# Editing a minibinder against a putative acetyltransferase

The starting design is a helical minibinder of 70 residues, set against a putative acetyltransferase from Betaproteobacteria. Every structure and outcome described here is computed, and none is measured.

Target sequence: MSIAFETPDQHDVHMLIAELDTYLLERYPPEAVYALNIQELLQPNIQFAVARNDDGAVVGCCAVVLTPDYAEIKRMYVRPAARGTGMGRQLMGALEQTARSAGCPQMVLETGPEQPEALALYERHGFERCGPYGDYPDDPHSVFMRKALN

Starting design: SMEELAELFERALRAGDFERAEELFRELLRRYREGRRRGDRAAIELFEEVMRFLHREGYSGFIYLFFRRR

In silico complex, binder last:
Amino acid sequence: MSIAFETPDQHDVHMLIAELDTYLLERYPPEAVYALNIQELLQPNIQFAVARNDDGAVVGCCAVVLTPDYAEIKRMYVRPAARGTGMGRQLMGALEQTARSAGCPQMVLETGPEQPEALALYERHGFERCGPYGDYPDDPHSVFMRKALN
Amino acid sequence: SMEELAELFERALRAGDFERAEELFRELLRRYREGRRRGDRAAIELFEEVMRFLHREGYSGFIYLFFRRR
């Protein structure tokens, strides 16, 4: 298994993102989904991590949006078949290292209340619930979390 | 049928009729959610293919136009 920062503009990443969007649409109205598309993920302040299994197949991803005030985690997804292998933890670790290297004072994320695996992953990595950040409204479909970086 | 809805959706996208495409997508999504509740694998697989089509063919921007619209 490996994690590397790669362009999101790859066929297999597009298909993984289609899976993530389908997963979200099962659970939330479209108007409550806060998602960056592939073109937006190509912005220079965004780093995109890809997780690959031993066969080189894309099995997970995550992005970090770097700003002076925080590093925001976006587009976190691990295929069900790859869960329970520590992949989510490794993705979080790679993004945290990037945020620390960039000098960000904290990490933040927005997720939904009907994603218990993701919530558990974030809590285990030291995230705690918080109020909306940036331009996010106080949306009942949103759970906001943060983690201070030293 | 859901297959007919998907065909109409693709035609609306190709024609640039995004208002009609949005209506059809919301109905496809409603049918997908019902299919998930009932274990209707054909409905599930059809919607998943619609989502793959959007991302594969460069129409994924359509989804994000009505995600988080303000």

Helices 2 and 3 of the binder lie along the target helix that includes Met15 to Glu26. The binder's Phe25, Leu29 and Met51 gather around target Leu25, while its Arg26, Arg36 and His55 make polar contacts with target Glu31, Glu26 and Asp21, respectively. Helix 4 and the tail meet the target stretch from Pro30 to Asn37.

Each new design is made from the best so far, called the incumbent, and compared with it. Edits always refer to binder positions.

## R26K and R52F

What happens with R26K in helix 2 and R52F in helix 3?

Result: The modelled interface deteriorates, and the starting design stays. Lys26 does not hold the salt bridge that arginine makes with target Glu31. Phe52 keeps the contact with target Met15 and adds His11, and the binder's tail gains contacts too. The lost bridge may outweigh these gains, but the effects of the two edits cannot be separated.

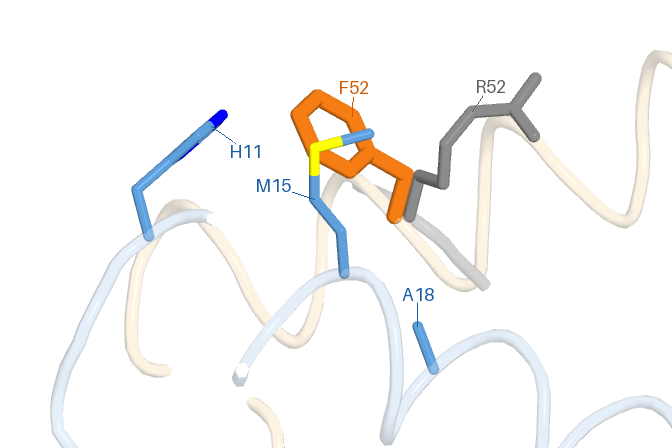
R52F beside target His11, Met15 and Ala18, with the old side chain gray, the new one orange and target residues blue. Only one of the repeated predictions is pictured each time, with dashes for its possible hydrogen bonds; the discussion ignores those that don't recur across predictions.

## R26A and L29M

How does the binder respond to R26A and L29M, both in helix 2?

Result: It scores far below the incumbent, and both edits are dropped. The calculation no longer places the binder reliably. Alanine cannot bridge to target Glu31, and methionine puts a more flexible chain where leucine meets target Leu25 and Pro30. Either change could be responsible.

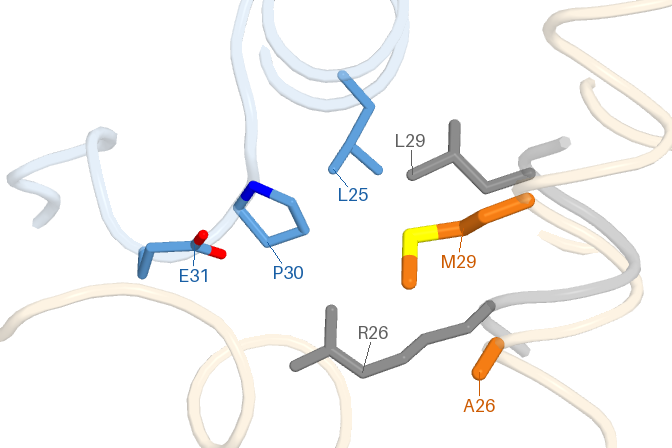
R26A and L29M with target Leu25, Pro30 and Glu31.

## F25Y

What does F25Y, a hydroxyl added to a helix 2 ring, do?

Result: It is predicted to destabilize the complex greatly and is discarded. Phe25 rests against target Leu25, whereas the tyrosine design has no dependable binding arrangement. A hydroxyl may be hard to accommodate in these nonpolar surroundings.

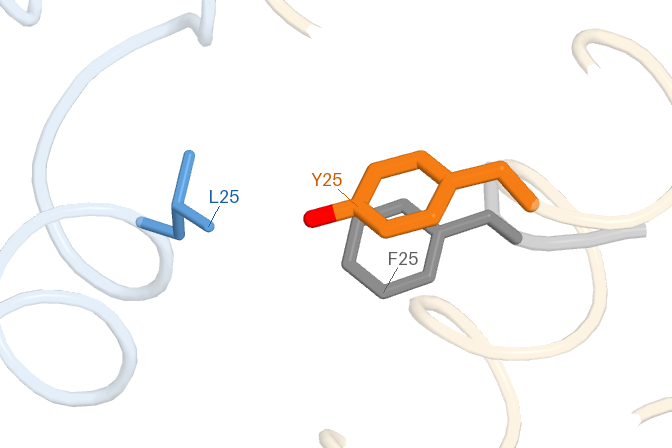
F25Y next to target Leu25.

## H55F and F66W

How do H55F in helix 3 and F66W in helix 4 fare together?

Result: The pair is strongly disfavored by the calculation, so neither is kept. The binder's placement becomes uncertain. Phenylalanine cannot reproduce the hydrogen bond from His55 to target Asp21, and tryptophan adds bulk where Phe66 meets target Pro30. Both are plausible costs, but neither is tested alone.

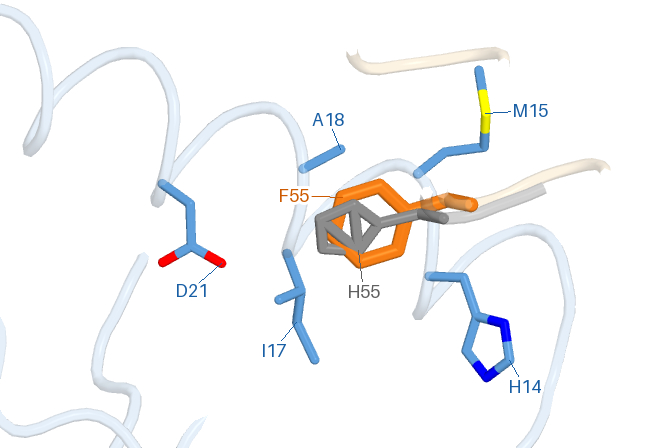
H55F among target His14, Met15, Ile17, Ala18 and Asp21.

## F67I

What follows from F67I in the binder's tail?

Result: The design scores level with the incumbent, which stays. Phe67 touches target Asp21, Leu25, Pro30, Val33 and Ala35; the smaller isoleucine retains only Pro30 and Val33. The binder also loses its Tyr64 hydrogen bond to Asp21 and its Phe66 contact with Pro30. New backbone hydrogen bonds from binder Arg68 and Arg70 to target Ala35 may compensate.

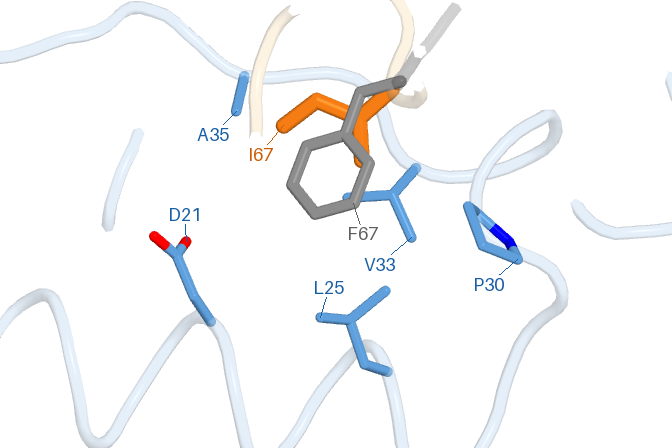
F67I with target Asp21, Leu25, Pro30, Val33 and Ala35.

## Y64H

What is the effect of Y64H in helix 4?

Result: The predicted effect is neutral, and the edit is not adopted. Histidine gives up tyrosine's hydrogen bonds to target Asp21 and Arg75, but still lies against Ala35 and Asn37 and adds Leu36. This suggests that ring contact matters more here than the hydroxyl does.

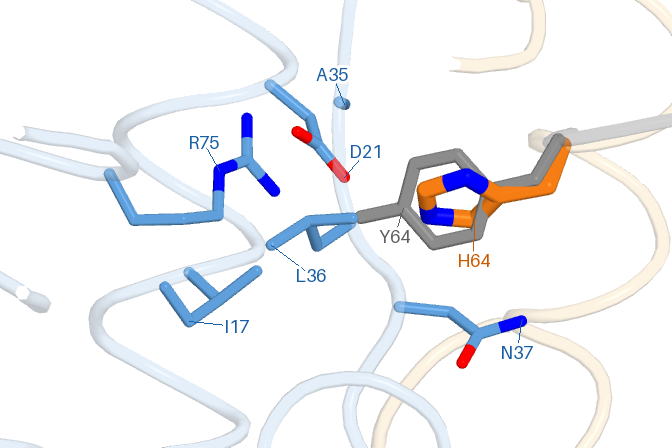
Y64H near target Asp21, Ala35, Leu36, Asn37 and Arg75.

## R52I

How does R52I in helix 3 compare?

Result: It scores below the incumbent and is set aside. Isoleucine touches target Met15 just as arginine does, so the contacts do not explain the decline. Both designs that make this position hydrophobic lose ground, perhaps because a charged side chain suits it better.

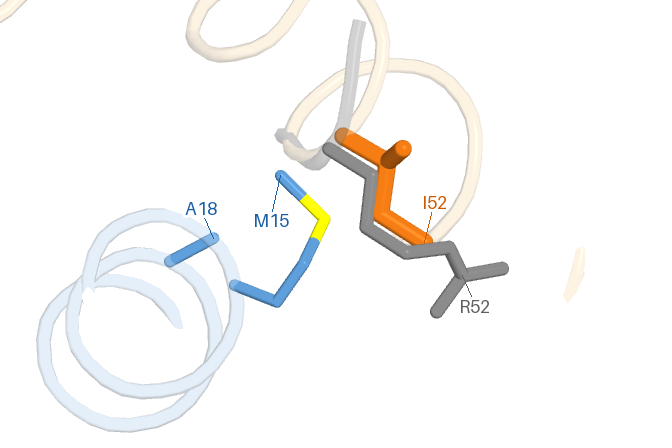
R52I beside target Met15 and Ala18.

## H55Y

What comes of H55Y in helix 3?

Result: The modelled interface improves, and this design becomes the incumbent. Tyrosine preserves the hydrogen bond to target Asp21 and the contacts with Ile17 and Ala18, and also reaches His14. Elsewhere, binder Arg68 meets target Glu31, while binder Phe25 slips off Leu25. The likely advantage is a larger ring that can still donate a hydrogen bond.

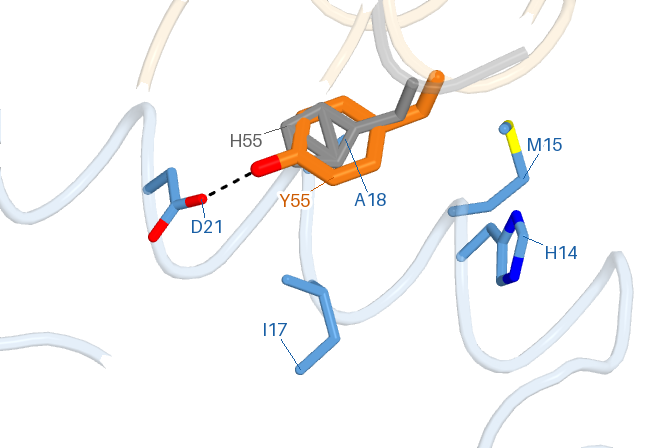
H55Y with target His14, Met15, Ile17, Ala18 and Asp21.

## R36K

What does R36K in helix 2 do to the design carrying Tyr55?

Result: The predicted effect is strongly negative, and the incumbent is unchanged. Arg36 lies against target Glu26 and forms a salt bridge with it; with lysine, no trustworthy complex emerges. Lysine keeps the positive charge, so the size of the drop has no clear explanation and may be particular to this version of the binder.

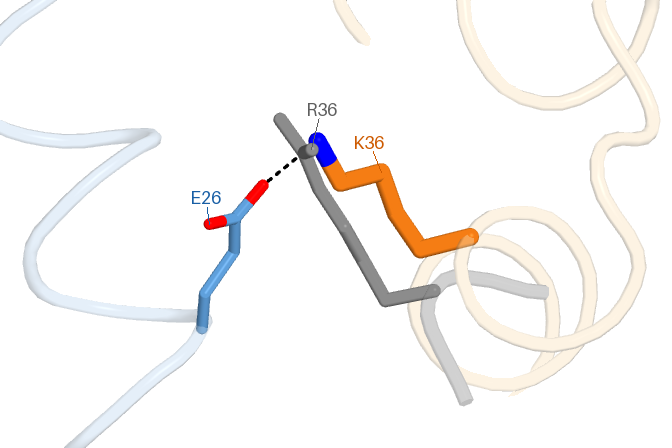
R36K opposite target Glu26.

## I63L

How does I63L, an exchange of isomers in helix 4, turn out?

Result: It is predicted to stabilize the complex greatly and is carried forward with H55Y. Ile63 has no lasting contact with the target, and Leu63 only grazes Asp21, so the benefit is probably indirect. Binder Phe25 returns to target Leu25, Arg68 gains a backbone hydrogen bond with target Ala35, and Arg70 forms a salt bridge with target Asp135. The binder gives up the Tyr64 bond to Asp21, the Phe67 contact with Ala35 and the Arg68 contact with Glu31. Leucine suits helices better than isoleucine and may reseat helix 4 and the tail.

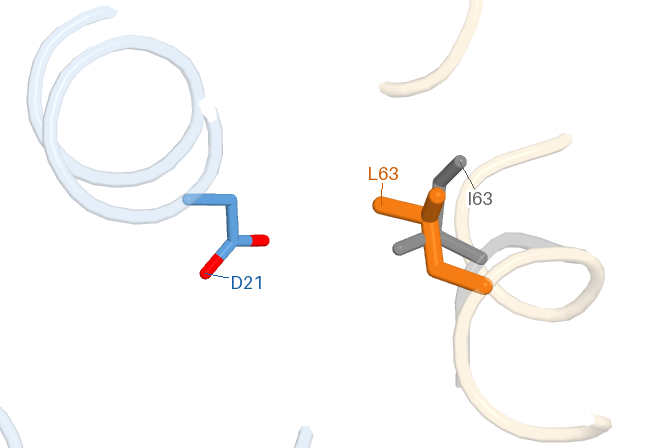
I63L near target Asp21.

## R70Q

What happens with R70Q at the binder's last residue?

Result: The modelled interface deteriorates sharply, so arginine stays. Arg70 lies against target Tyr34, Asp135 and Tyr136, pairs its charge with Asp135 and makes a hydrogen bond involving backbone with Lys74. Glutamine holds none of these. Arginine's length and charge appear to anchor the tail.

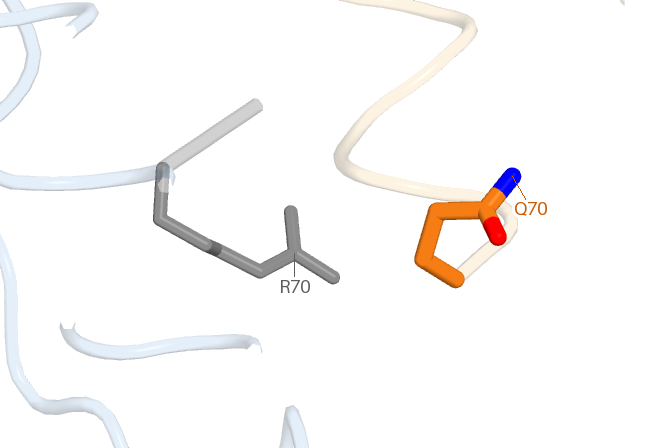
R70Q, with the old binder laid onto the new pose and no target residue close enough to draw.

## Y55Q

How does the calculation treat Y55Q in helix 3?

Result: The design falls far below the incumbent and is dropped. The model cannot settle on where it sits. Glutamine could in principle donate a hydrogen bond to target Asp21, but it lacks the ring that covers His14, Ile17 and Ala18. With the histidine, phenylalanine and tyrosine designs, this suggests a need for both a ring and a donor.

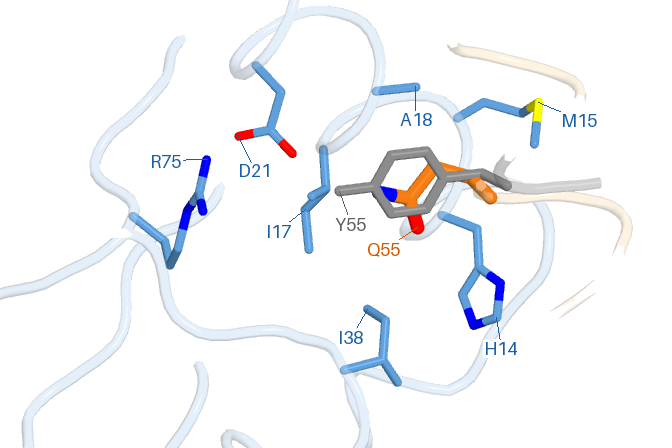
Y55Q among target His14, Ile17, Ala18, Asp21 and Arg75.

## R36K and Y64F

What do R36K in helix 2 and Y64F in helix 4 do together?

Result: The pair is favored by the calculation, and both edits join the incumbent. Lys36 keeps the contact and salt bridge with target Glu26. Phe64 loses the hydrogen bond to target Arg75 but stays against Ala35, Leu36 and Asn37, and binder Arg68 gains a hydrogen bond to target Tyr34. Neither edit can take the credit alone. R36K was strongly disfavored earlier, without Leu63 or Phe64, so its effect seems to depend on the rest of the binder.

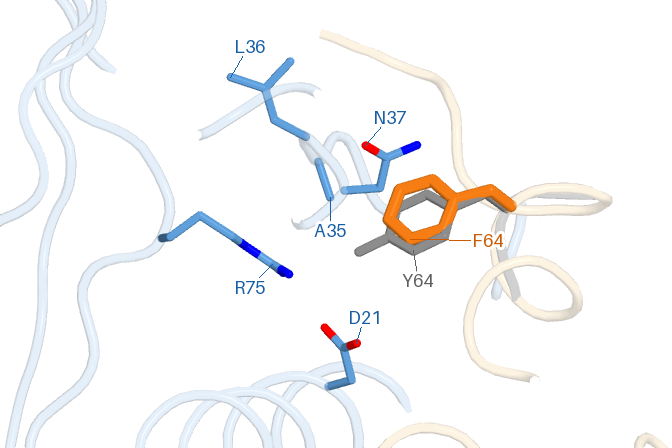
Y64F with target Asp21, Ala35, Leu36, Asn37 and Arg75.

## F47T

What is the consequence of F47T in helix 3?

Result: A large destabilization of the complex is predicted, and phenylalanine is retained. Phe47 lies against target Thr22, while the threonine design cannot be positioned with any certainty. A small, polar, branched side chain may leave a gap here or weaken the binder's own helix.

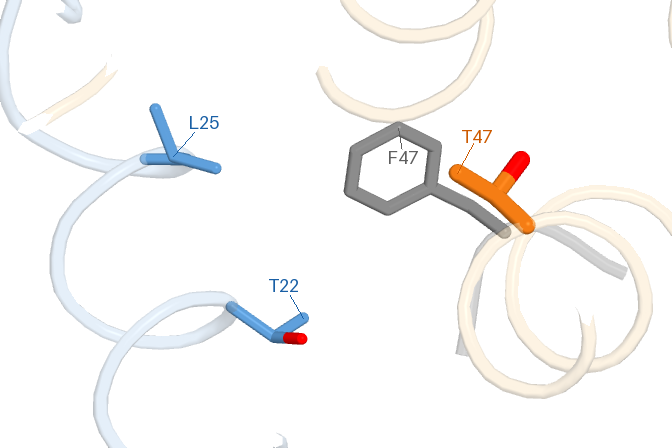
F47T near target Thr22 and Leu25, with the variant laid onto the earlier design's pose.

## Y32M

Where does Y32M in helix 2 leave the design?

Result: The modelled interface is about as good as before, and the incumbent stands. Methionine keeps tyrosine's contact with target Glu26 but loses Thr22. Binder Phe47 shifts from target Thr22 to Leu25, which Phe25 leaves. Like charges also approach, binder Lys36 nearing target Arg27 and binder Glu48 nearing target Glu19. The contacts do not show why these changes cost so little.

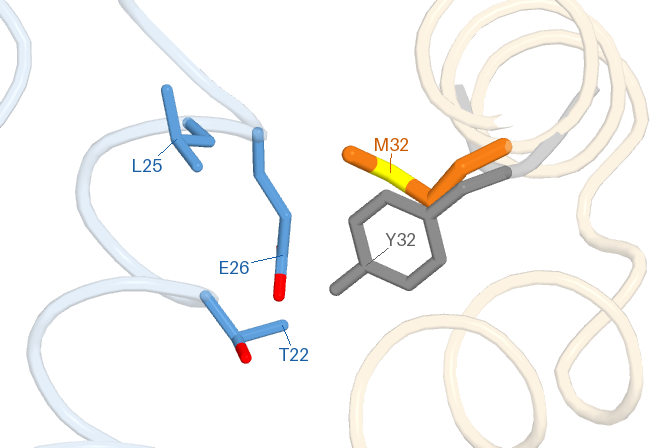
Y32M beside target Thr22, Leu25 and Glu26.

## R33K

What does R33K in helix 2 bring?

Result: It scores about the same as the incumbent and is not kept. Arg33 donates hydrogen bonds to the backbone of target Leu25 and Tyr28, whereas lysine rests against Glu26. Those bonds appear dispensable, at least when a long, positive side chain remains.

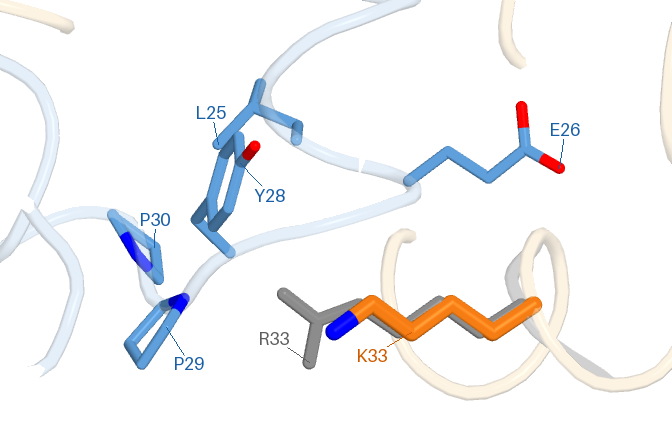
R33K with target Leu25, Glu26, Tyr28, Pro29 and Pro30.

## The best design

The best design carries R36K, H55Y, I63L and Y64F. It scores far above the start, and its interface is predicted with confidence.

Final sequence: SMEELAELFERALRAGDFERAEELFRELLRRYREGKRRGDRAAIELFEEVMRFLYREGYSGFLFLFFRRR

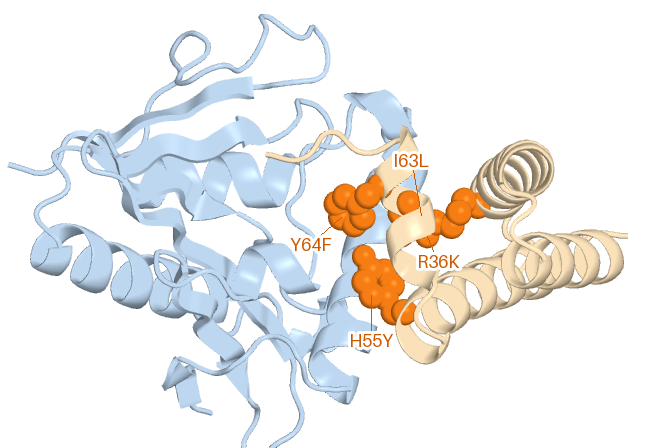
The whole final complex, with the target pale blue, the binder pale orange and side chains that differ from the start as orange spheres.

## What this target wants from a binder

The predictions favor a nonpolar surface over target Thr22, Leu25 and Pro30, supplied by binder Phe25, Leu29, Phe47, Met51, Phe66 and Phe67. At binder position 55 they favor a ring that can donate a hydrogen bond to target Asp21, with tyrosine the best of those tried. Leucine is preferred at 63, apparently for how it seats the tail, and the ring at 64 needs no hydroxyl.

Positive side chains suit the target's acidic residues. In the final model, binder Arg26 pairs with Glu31, Lys36 with Glu26, Arg68 with Asp139 and Arg70 with Asp135, while the tail also forms backbone hydrogen bonds with target Val33 and Ala35.

Binder positions 32, 33 and 67 tolerate the replacements tried, without gain. The calculations argue against tyrosine at 25, threonine at 47, isoleucine at 52 and glutamine at 55 or 70. They support lysine at 36 only in the design that also has Leu63 and Phe64, so even a conservative edit needs checking in its own context.